A nanobody against an Acidisoma monooxygenase

A glutamine on a strand of the antibiotic biosynthesis monooxygenase from Acidisoma lies where the three binding loops of a nanobody meet. An aspartate sits further along the strand, and leucines line a neighbouring helix. All structures and binding outcomes described here are computed predictions, not measurements.

The target sequence is: MIHVVAILTAKIGHRAALLAALNAVIDDVRAEPGCIEYQPVIDLAHSSVKFGADTLVVIEKWQDQAALDAHNQGDALKTFLEAAKHVLAQADVHLMQAPG

The starting nanobody is: QVQLVETGGGLVQPGGSLRLSCAASGFIFFLYFMGWARQVPGKGLEWVSYINMFSDTEYQSSVKGRFTISRDNAKSTVYLQMNSLKPEDTAVYYCARVRVEEIEDGVRVNIKYWGQGTQVTVSS

Here is the predicted structure of the unmutated complex.
């Protein structure tokens, strides 16, 4: 089980467009072999602690490294990145595991 | 673990060329900004060039037009082609994984990880 926290920073004012690009492929990603969870999230409304208005976080679970590798080479991610080219400023991806 | 391994440095005459390579591992390479930094003797570490996940590039003014950064995402490798080398380009060159932040007056380049470095010496 590989946990992923993907922190996607949109260009200023472009988070809605970034989310739209992700939503266009999200069903395809969720159907990929070994995808257990793939959920975009944003700051809870009215929260005082926040990533910010330009940040989209994706919470992911993948069965194993082979599933994650296939996702990273897959057509859905490529389609997302092409659609996001002009609105995505930065990606920070953290691969994590359960504490043992 | 993030690992960055630079190769391709050496001694070259002024006006010469070198191509640096950097093999990257331990992270999802194609999603990150990559770059080159250098440490000139008697100076701190300074960024030279960076390339984003879409292969858009930026250069320090002193190297623009002479240096070309590129990446091969299939091989997890970043390159720096250095042409028209000058004695002032003499430095240890580091491959780096960087974060670039937009600020009101431009960008801030933060070097998060770097390799062992490769020496470039430009001398007669």
């Amino acid at each position: 089980m590989i946990h992923v926290v993907a922190i996607l920073t949109a260009k200023i004012g472009h988070r809605a467009a970034l989310l739209a690009a992700l939503n266009a492929v999200i069903d395809d990603v969720r159907a990929e072999p070994g995808c257990i969870e793939y959920q975009p999230v944003i700051d809870l409304a009215h929260s005082s602690v926040k990533f910010g208005a330009d940040t989209l976080v994706v919470i992911e679970k993948w069965q194993d490294q082979a599933a994650l590798d296939a996702h990273n080479q897959g057509d859905a991610l490529k389609t997302f990145l092409e659609a996001a080219k002009h609105v995505l400023a930065q990606a920070d991806v953290h691969l994590m595991q359960a504490p043992g | 673990q993030v690992q960055l391994v630079e190769t391709g440095g050496g001694l070259v005459q002024p006006g010469g060329s070198l191509r640096l390579s950097c093999a990257a591992s331990g992270f999802i390479f194609f999603l990150y900004f990559m770059g080159w930094a250098r440490q000139v003797p008697g100076k701190g570490l300074e960024w030279v060039s960076y390339i984003n996940m879409f292969s858009d590039t930026e250069y320090q003014s002193s190297v623009k037009g002479r240096f070309t950064i590129s990446r091969d995402n299939a091989k997890s490798t970043v390159y720096l082609q250095m042409n028209s080398l000058k004695p002032e380009d003499t430095a240890v060159y580091y491959c780096a994984r960087v974060r670039v932040e937009e600020i009101e007056d431009g960008v801030r380049v933060n070097i998060k990880y770097w390799g062992q470095g490769t020496q470039v010496t430009v001398s007669s």

Numbering is sequential along each chain and follows no antibody scheme. The binder's CDR1 loop spans helix and strand, CDR2 adds Met53 and Phe54, and CDR3 meets target Gln90 and Asp92. Each round makes substitutions in the best binder so far, called the reference, which stays in place unless a variant improves on it.

The first round combines F54R and R99H. Binder Phe54 rests against target Leu81 and Lys85, while binder Arg99 lies along target Gln90 and forms a salt bridge with Asp92. The predicted outcome for engagement of the target is a large loss, and no reliable pose emerges. Putting a positive charge near a lysine and giving up an ion pair could each be responsible.

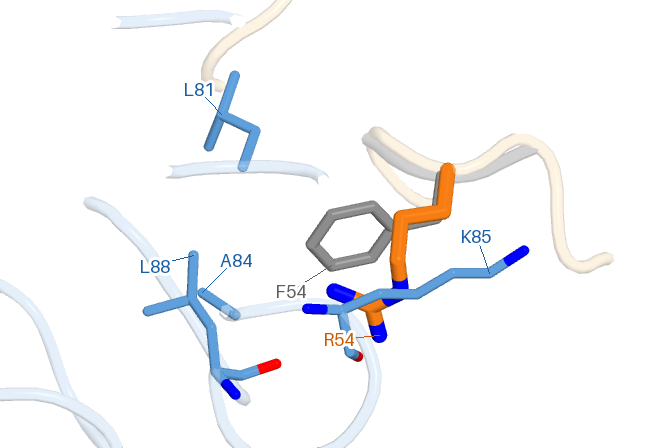
F54R is laid onto the earlier pose, with the old side chain gray, the new one orange, and target Leu81, Ala84, Lys85 and Leu88 blue. Dashes in these pictures mark polar contacts in a single prediction; a bond that most other predictions lack is treated as absent in the text.

Round two makes F33N in CDR1, where the phenylalanine touches target Ala89 and Gln90. Set against the reference, the variant is predicted to be a far stronger binder. Asn33 hydrogen-bonds to the backbone of target Ala89, binder Met53 gains target Leu88, and binder Ile28 and Leu31 lose target Val93. A small amide probably suits the strand's polar backbone better than a phenyl ring does. F33N is carried forward.

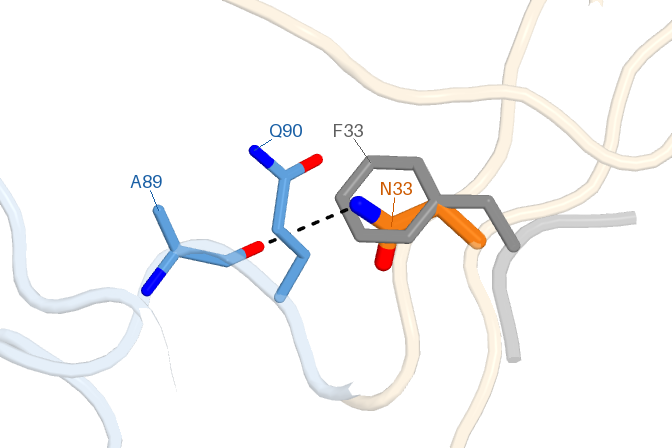
F33N is shown beside target Ala89 and Gln90.

Round three pairs L31V with Y32R in CDR1. Leu31 touches target Leu81, while Tyr32 leans on target Asp92 and hydrogen-bonds to the backbone of Val93. The pair is expected to leave the nanobody much less able to bind, and its placement becomes uncertain. Valine may fall short of the helix, and arginine, though attracted to aspartate, may not reproduce the fit of the ring.

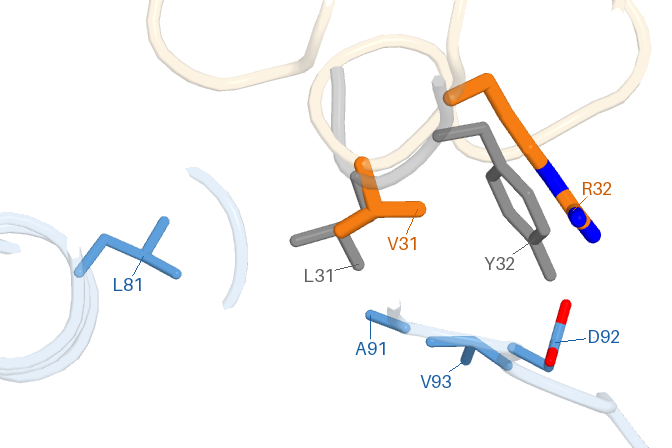
L31V and Y32R appear with target Leu81, Asp92 and Val93.

Round four introduces N33Y and M53L. Binder Asn33 bonds to the backbone of target Ala89, and binder Met53 contacts target Leu88 and Gln90. Together the substitutions reduce predicted affinity. Tyrosine keeps the backbone bond and presses against target Ala89 and Gln90, whereas leucine only grazes Leu88 and Ala89. The bond alone seems insufficient, though the cost cannot be assigned to either change.

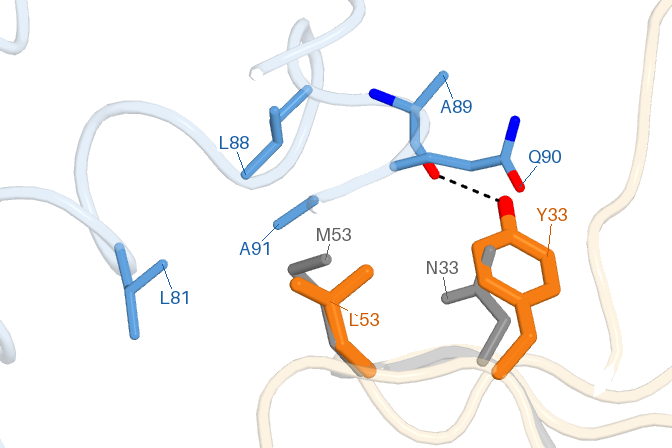
N33Y and M53L are drawn with target Leu88, Ala89 and Gln90.

Round five makes F30W in CDR1, enlarging a ring that sits against target Asn72, Leu77 and Leu81. The modelled variant seems a far weaker binder and has no dependable pose. Since tryptophan is also aromatic and hydrophobic, the likely difficulty is its size or shape on this helical surface.

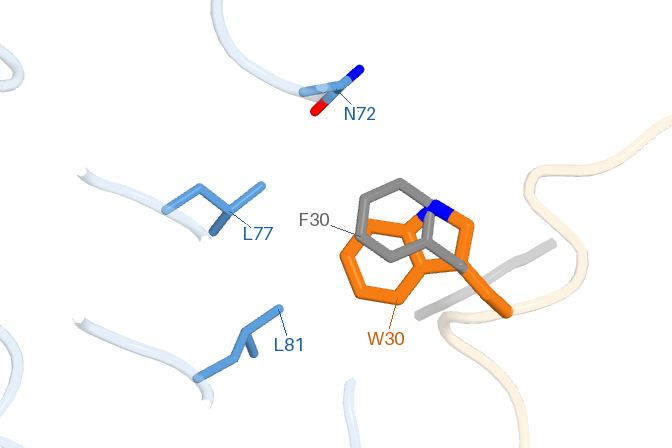
F30W is shown among target Asn72, Leu77 and Leu81.

Round six combines Y32E and N33Y, replacing the side chains that bond to the target backbone at Val93 and Ala89, respectively. The computed outcome for binding is a large loss, with no convincing arrangement of the complex. Glutamate would bring negative charge close to target Asp92, a plausible penalty, although the tyrosine at binder position 33 may contribute.

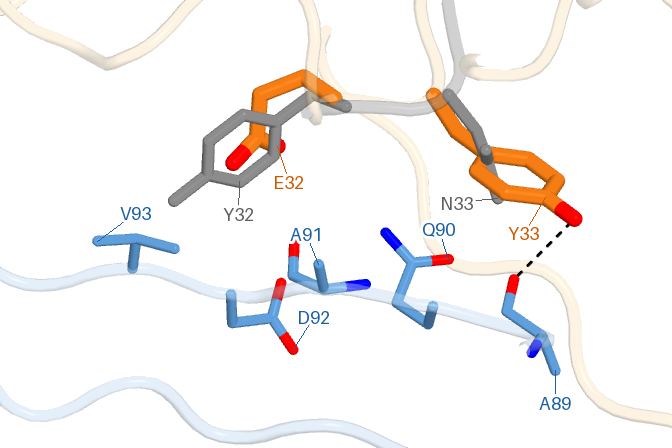
Y32E and N33Y appear along the target strand from Ala89 to Val93.

Round seven alters CDR2 with M53V and F54D. The methionine touches target Leu88 and Gln90, and the phenylalanine now covers target Leu81, Lys85 and Leu88. Compared with the reference, the variant is a much weaker binder in prediction and cannot be placed reliably. A carboxylate is probably ill suited to these leucines, and valine has less reach than methionine.

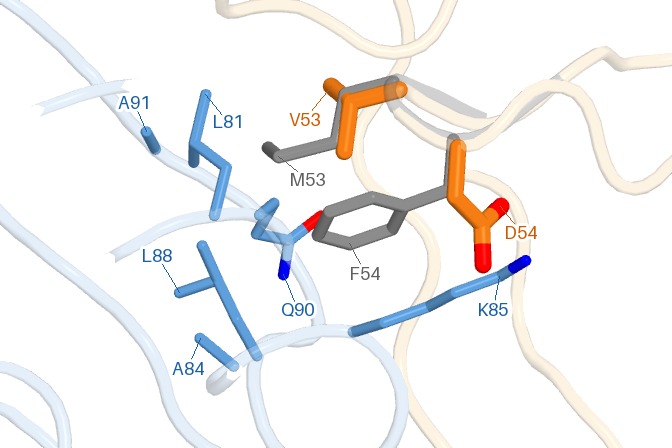
M53V and F54D are laid onto the earlier pose beside target Leu81, Lys85, Leu88 and Gln90.

Round eight makes V100T in CDR3, where the valine's backbone hydrogen-bonds to target Gln90. The substitution is expected to leave the nanobody better able to bind. Threonine keeps the same bond, so the contacts do not explain the gain from exchanging a methyl group for a hydroxyl. The reference now carries F33N and V100T.

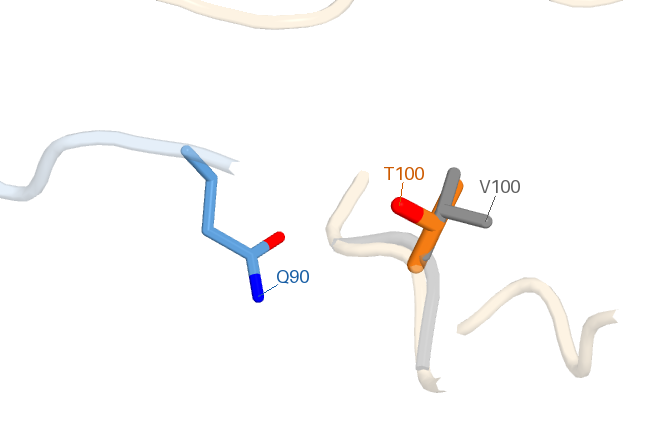
V100T is shown next to target Gln90.

Round nine joins N33I to F54G, replacing the amide at the backbone of target Ala89 and the ring over target Leu81, Lys85 and Leu88. The substitutions sharply reduce computed affinity. Isoleucine only brushes target Ala89 and Gln90, while glycine makes a main-chain hydrogen bond with the backbone of Lys85. Binder Met53 gains target Ala89 and binder Asp56 forms a salt bridge with target Lys11, but binder Phe30 and Tyr32 lose their packing against target Asn72 and Asp92, respectively. The new contacts apparently cannot repay what is removed.

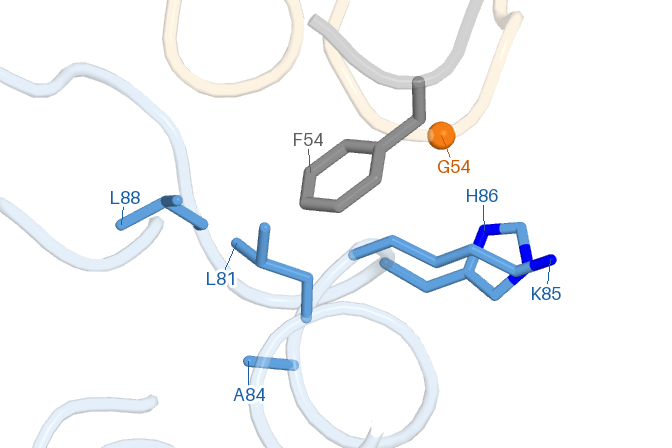
F54G is drawn with target Leu81, Lys85 and Leu88.

Round ten brings F30V and F54L. Both phenylalanines touch target Leu81, the first also meeting Asn72 and Leu77, the second Lys85 and Leu88. As modelled, the variant appears to bind far more weakly, and its position is unresolved. Both replacements are hydrophobic, which suggests that at least one site also needs the breadth of a ring.

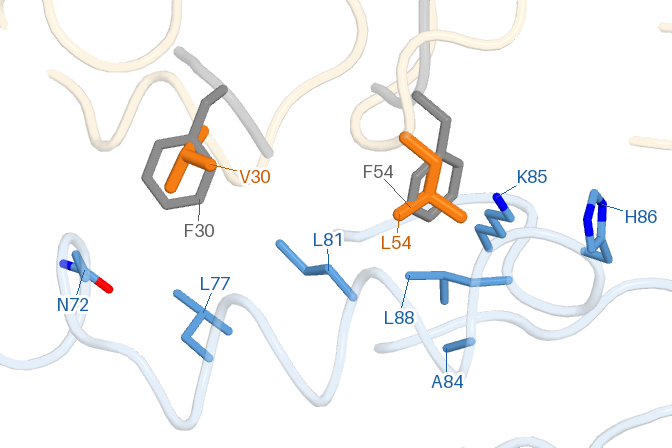
F30V and F54L appear with target Asn72, Leu77, Leu81, Lys85 and Leu88.

Round eleven combines F30S and Y32V. Binder Phe30 faces the target's helical patch, and binder Tyr32 meets its strand at Asp92 and Val93. The predicted result for engagement is a heavy loss, without a trustworthy pose. Serine offers little nonpolar surface and valine's side chain cannot hydrogen-bond, so CDR1 may lose its hold in both places.

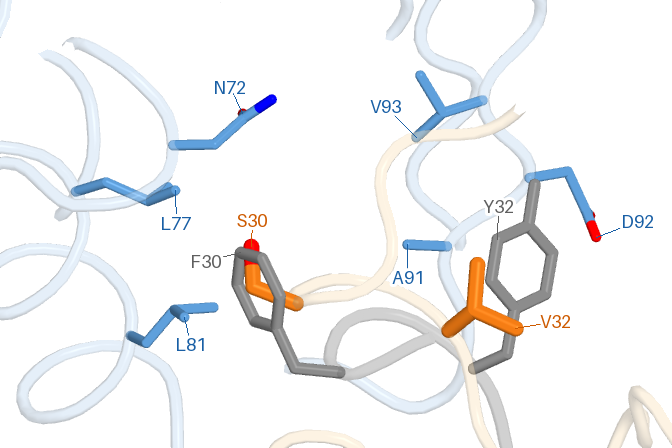
F30S and Y32V are shown with target Asn72, Leu77, Leu81, Asp92 and Val93.

Round twelve makes N33V alone, at the side chain bonded to the backbone of target Ala89. Against the reference, this is predicted to be a far weaker binder. Valine scarcely reaches target Gln90; binder Leu31 regains target Val93, while binder Phe54 loses target Leu88. Because valine is close to asparagine in size, the benefit of Asn33 probably depends on its polar group and shape as well as its compactness.

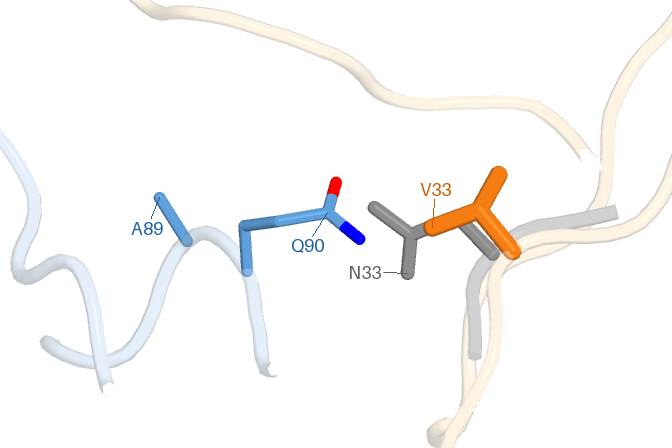
N33V is drawn beside target Ala89 and Gln90.

Round thirteen pairs I28T in CDR1 with E101R in CDR3. The isoleucine touches target Asn72, and the glutamate has no persistent partner on the target. The pair is expected to leave the nanobody much less able to bind. Threonine makes only glancing contact with target Asn72, and arginine finds no steady partner. These small differences do not account for so large an effect.

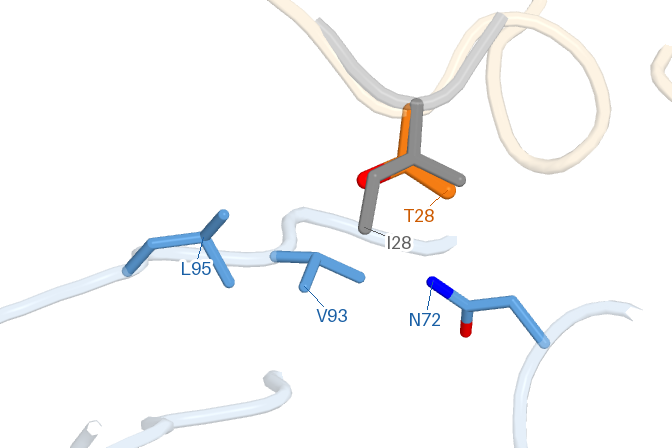
I28T appears with target Asn72, Val93 and Leu95.

Round fourteen introduces Y32L and N33M, at the side chains that bond to the target backbone at Val93 and Ala89. The substitutions greatly reduce predicted affinity. Leucine makes no lasting contact, and methionine just skims target Ala89 and Gln90. Binder Phe27 and Ile28 pick up target Leu95 and Val93, and binder Arg97 forms a salt bridge with target Asp92, but binder Phe30 leaves target Leu81. Without its polar links to the strand, the loop seems to settle less favorably.

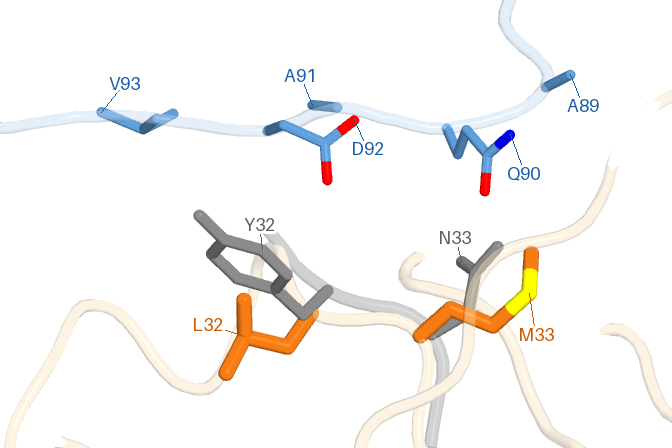
Y32L and N33M are shown along target residues Ala89 to Val93.

Round fifteen combines F30H with E58G. The phenylalanine contacts target Asn72, Leu77 and Leu81, while the CDR2 glutamate has no steady target contact. The modelled variant seems about equal to the reference as a binder. Histidine gives up the leucines but touches target Asn72 and bonds to its backbone, and binder Glu102 gains a salt bridge with target Lys11. Polar gains may offset lost packing, though the part played by E58G is unknown. Neither substitution is kept.

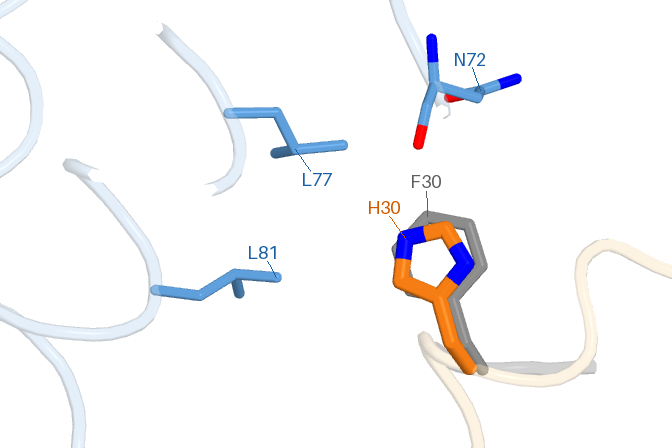
F30H is drawn among target Asn72, Leu77 and Leu81.

Round sixteen makes F30R, replacing the same ring against target Asn72, Leu77 and Leu81. The computed outcome for engagement is a large loss. Arginine also bonds to the backbone of target Asn72, and binder Asn33 gains a bond to target Gln90, but the ring's packing is gone. A long, charged chain probably fits here less well than a compact ring.

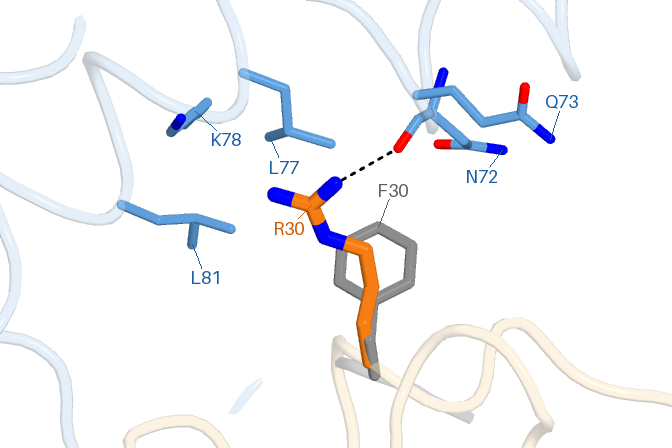
F30R appears with target Asn72, Gln73, Leu77, Lys78 and Leu81.

Round seventeen makes E102I in CDR3. In the reference, this glutamate lies against target Ile12, in a loop, and hydrogen-bonds to its backbone. By comparison, the variant is predicted to bind far more weakly. Isoleucine retains the packing without the bond, and binder Asn33 also loses its bond to target Ala89. The carboxylate may help to align the nanobody across the wider site.

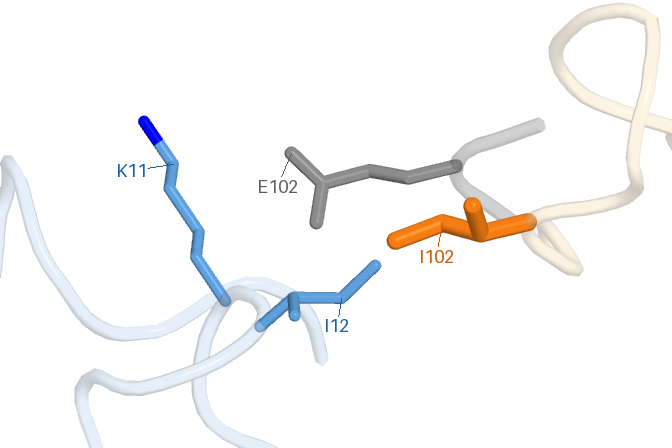
E102I is shown beside target Lys11 and Ile12.

Round eighteen makes R99D, reversing the charge of the CDR3 residue that lies along target Gln90 and pairs with Asp92. The substitution is expected to leave the nanobody far less able to bind, and no credible pose results. The likely cause is that a salt bridge gives way to repulsion between carboxylates, perhaps compounded by the shorter side chain.

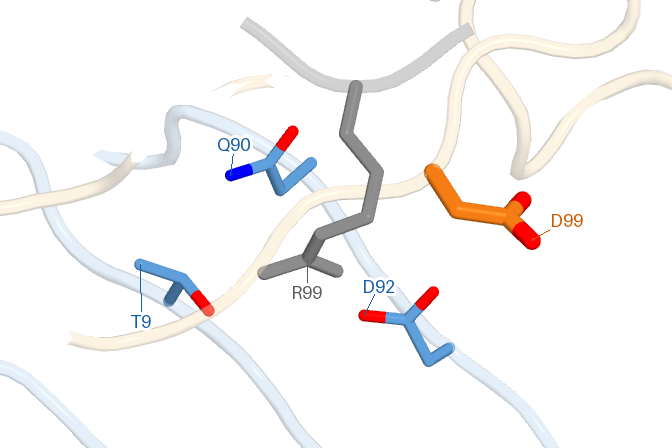
R99D is laid onto the earlier pose beside target Thr9, Gln90 and Asp92.

Round nineteen combines M53L and T100L. The methionine contacts target Leu88 and Gln90, and the threonine's backbone bonds to that same glutamine. Together the substitutions enhance predicted affinity. Binder Leu53 lightly touches target Leu81, Leu88 and Ala89, while binder Leu100 preserves the backbone bond. These contacts offer no clear explanation, and neither change is tested alone. Both are carried forward.

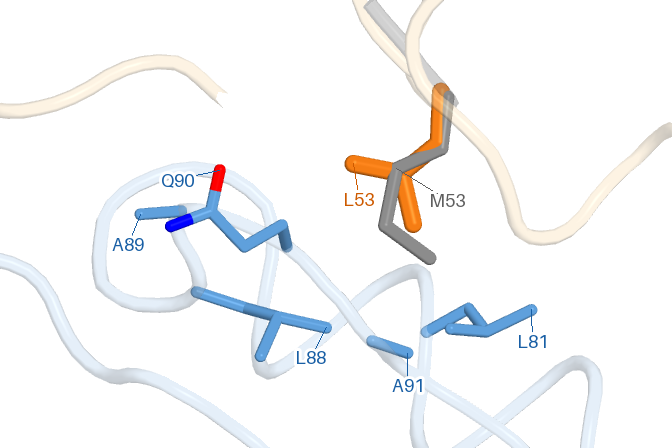
M53L is drawn with target Leu81, Leu88, Ala89 and Gln90.

The best design overall carries F33N, M53L and V100L relative to the start. It is predicted to bind far better than the starting nanobody, and its interface is modelled with confidence.

Its sequence is: QVQLVETGGGLVQPGGSLRLSCAASGFIFFLYNMGWARQVPGKGLEWVSYINLFSDTEYQSSVKGRFTISRDNAKSTVYLQMNSLKPEDTAVYYCARVRLEEIEDGVRVNIKYWGQGTQVTVSS

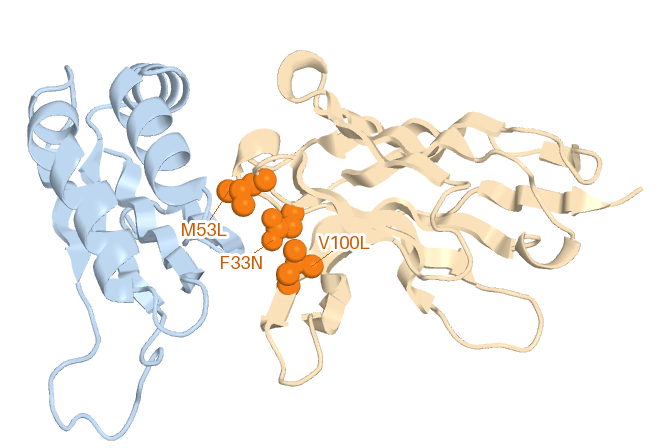
The whole final complex is shown with the target pale blue, the binder pale orange, and the side chains from F33N, M53L and V100L as orange spheres.

Along the target's strand and adjoining loop, the predictions favor well-placed polar groups. Binder Asn33 bonds to the backbone of target Ala89 and clearly outperforms phenylalanine or valine there. Binder Arg99 complements target Asp92, and binder Glu102 reaches the backbone of target Ile12. Binder Tyr32, bonded to the backbone of target Val93, also appears worth keeping, although it is only ever changed alongside another residue.

On the helical side, the predictions favor phenylalanines at binder positions 30 and 54, which join binder Leu31 around target Leu81. Histidine is tolerated at position 30 in company with E58G, and the evidence for position 54 comes entirely from paired substitutions. Binder position 100 meets target Gln90 through its backbone and accepts varied side chains, with leucines at both 53 and 100 the best combination tried.

The predictions argue against tryptophan or arginine at binder position 30, a nonpolar residue at 33, aspartate at 99 and isoleucine at 102, as well as the pairing of I28T with E101R. They favor a binder that lays moderately sized rings on the target's leucines, answers its aspartate with a positive charge, and supplies hydrogen bonds to its exposed backbone.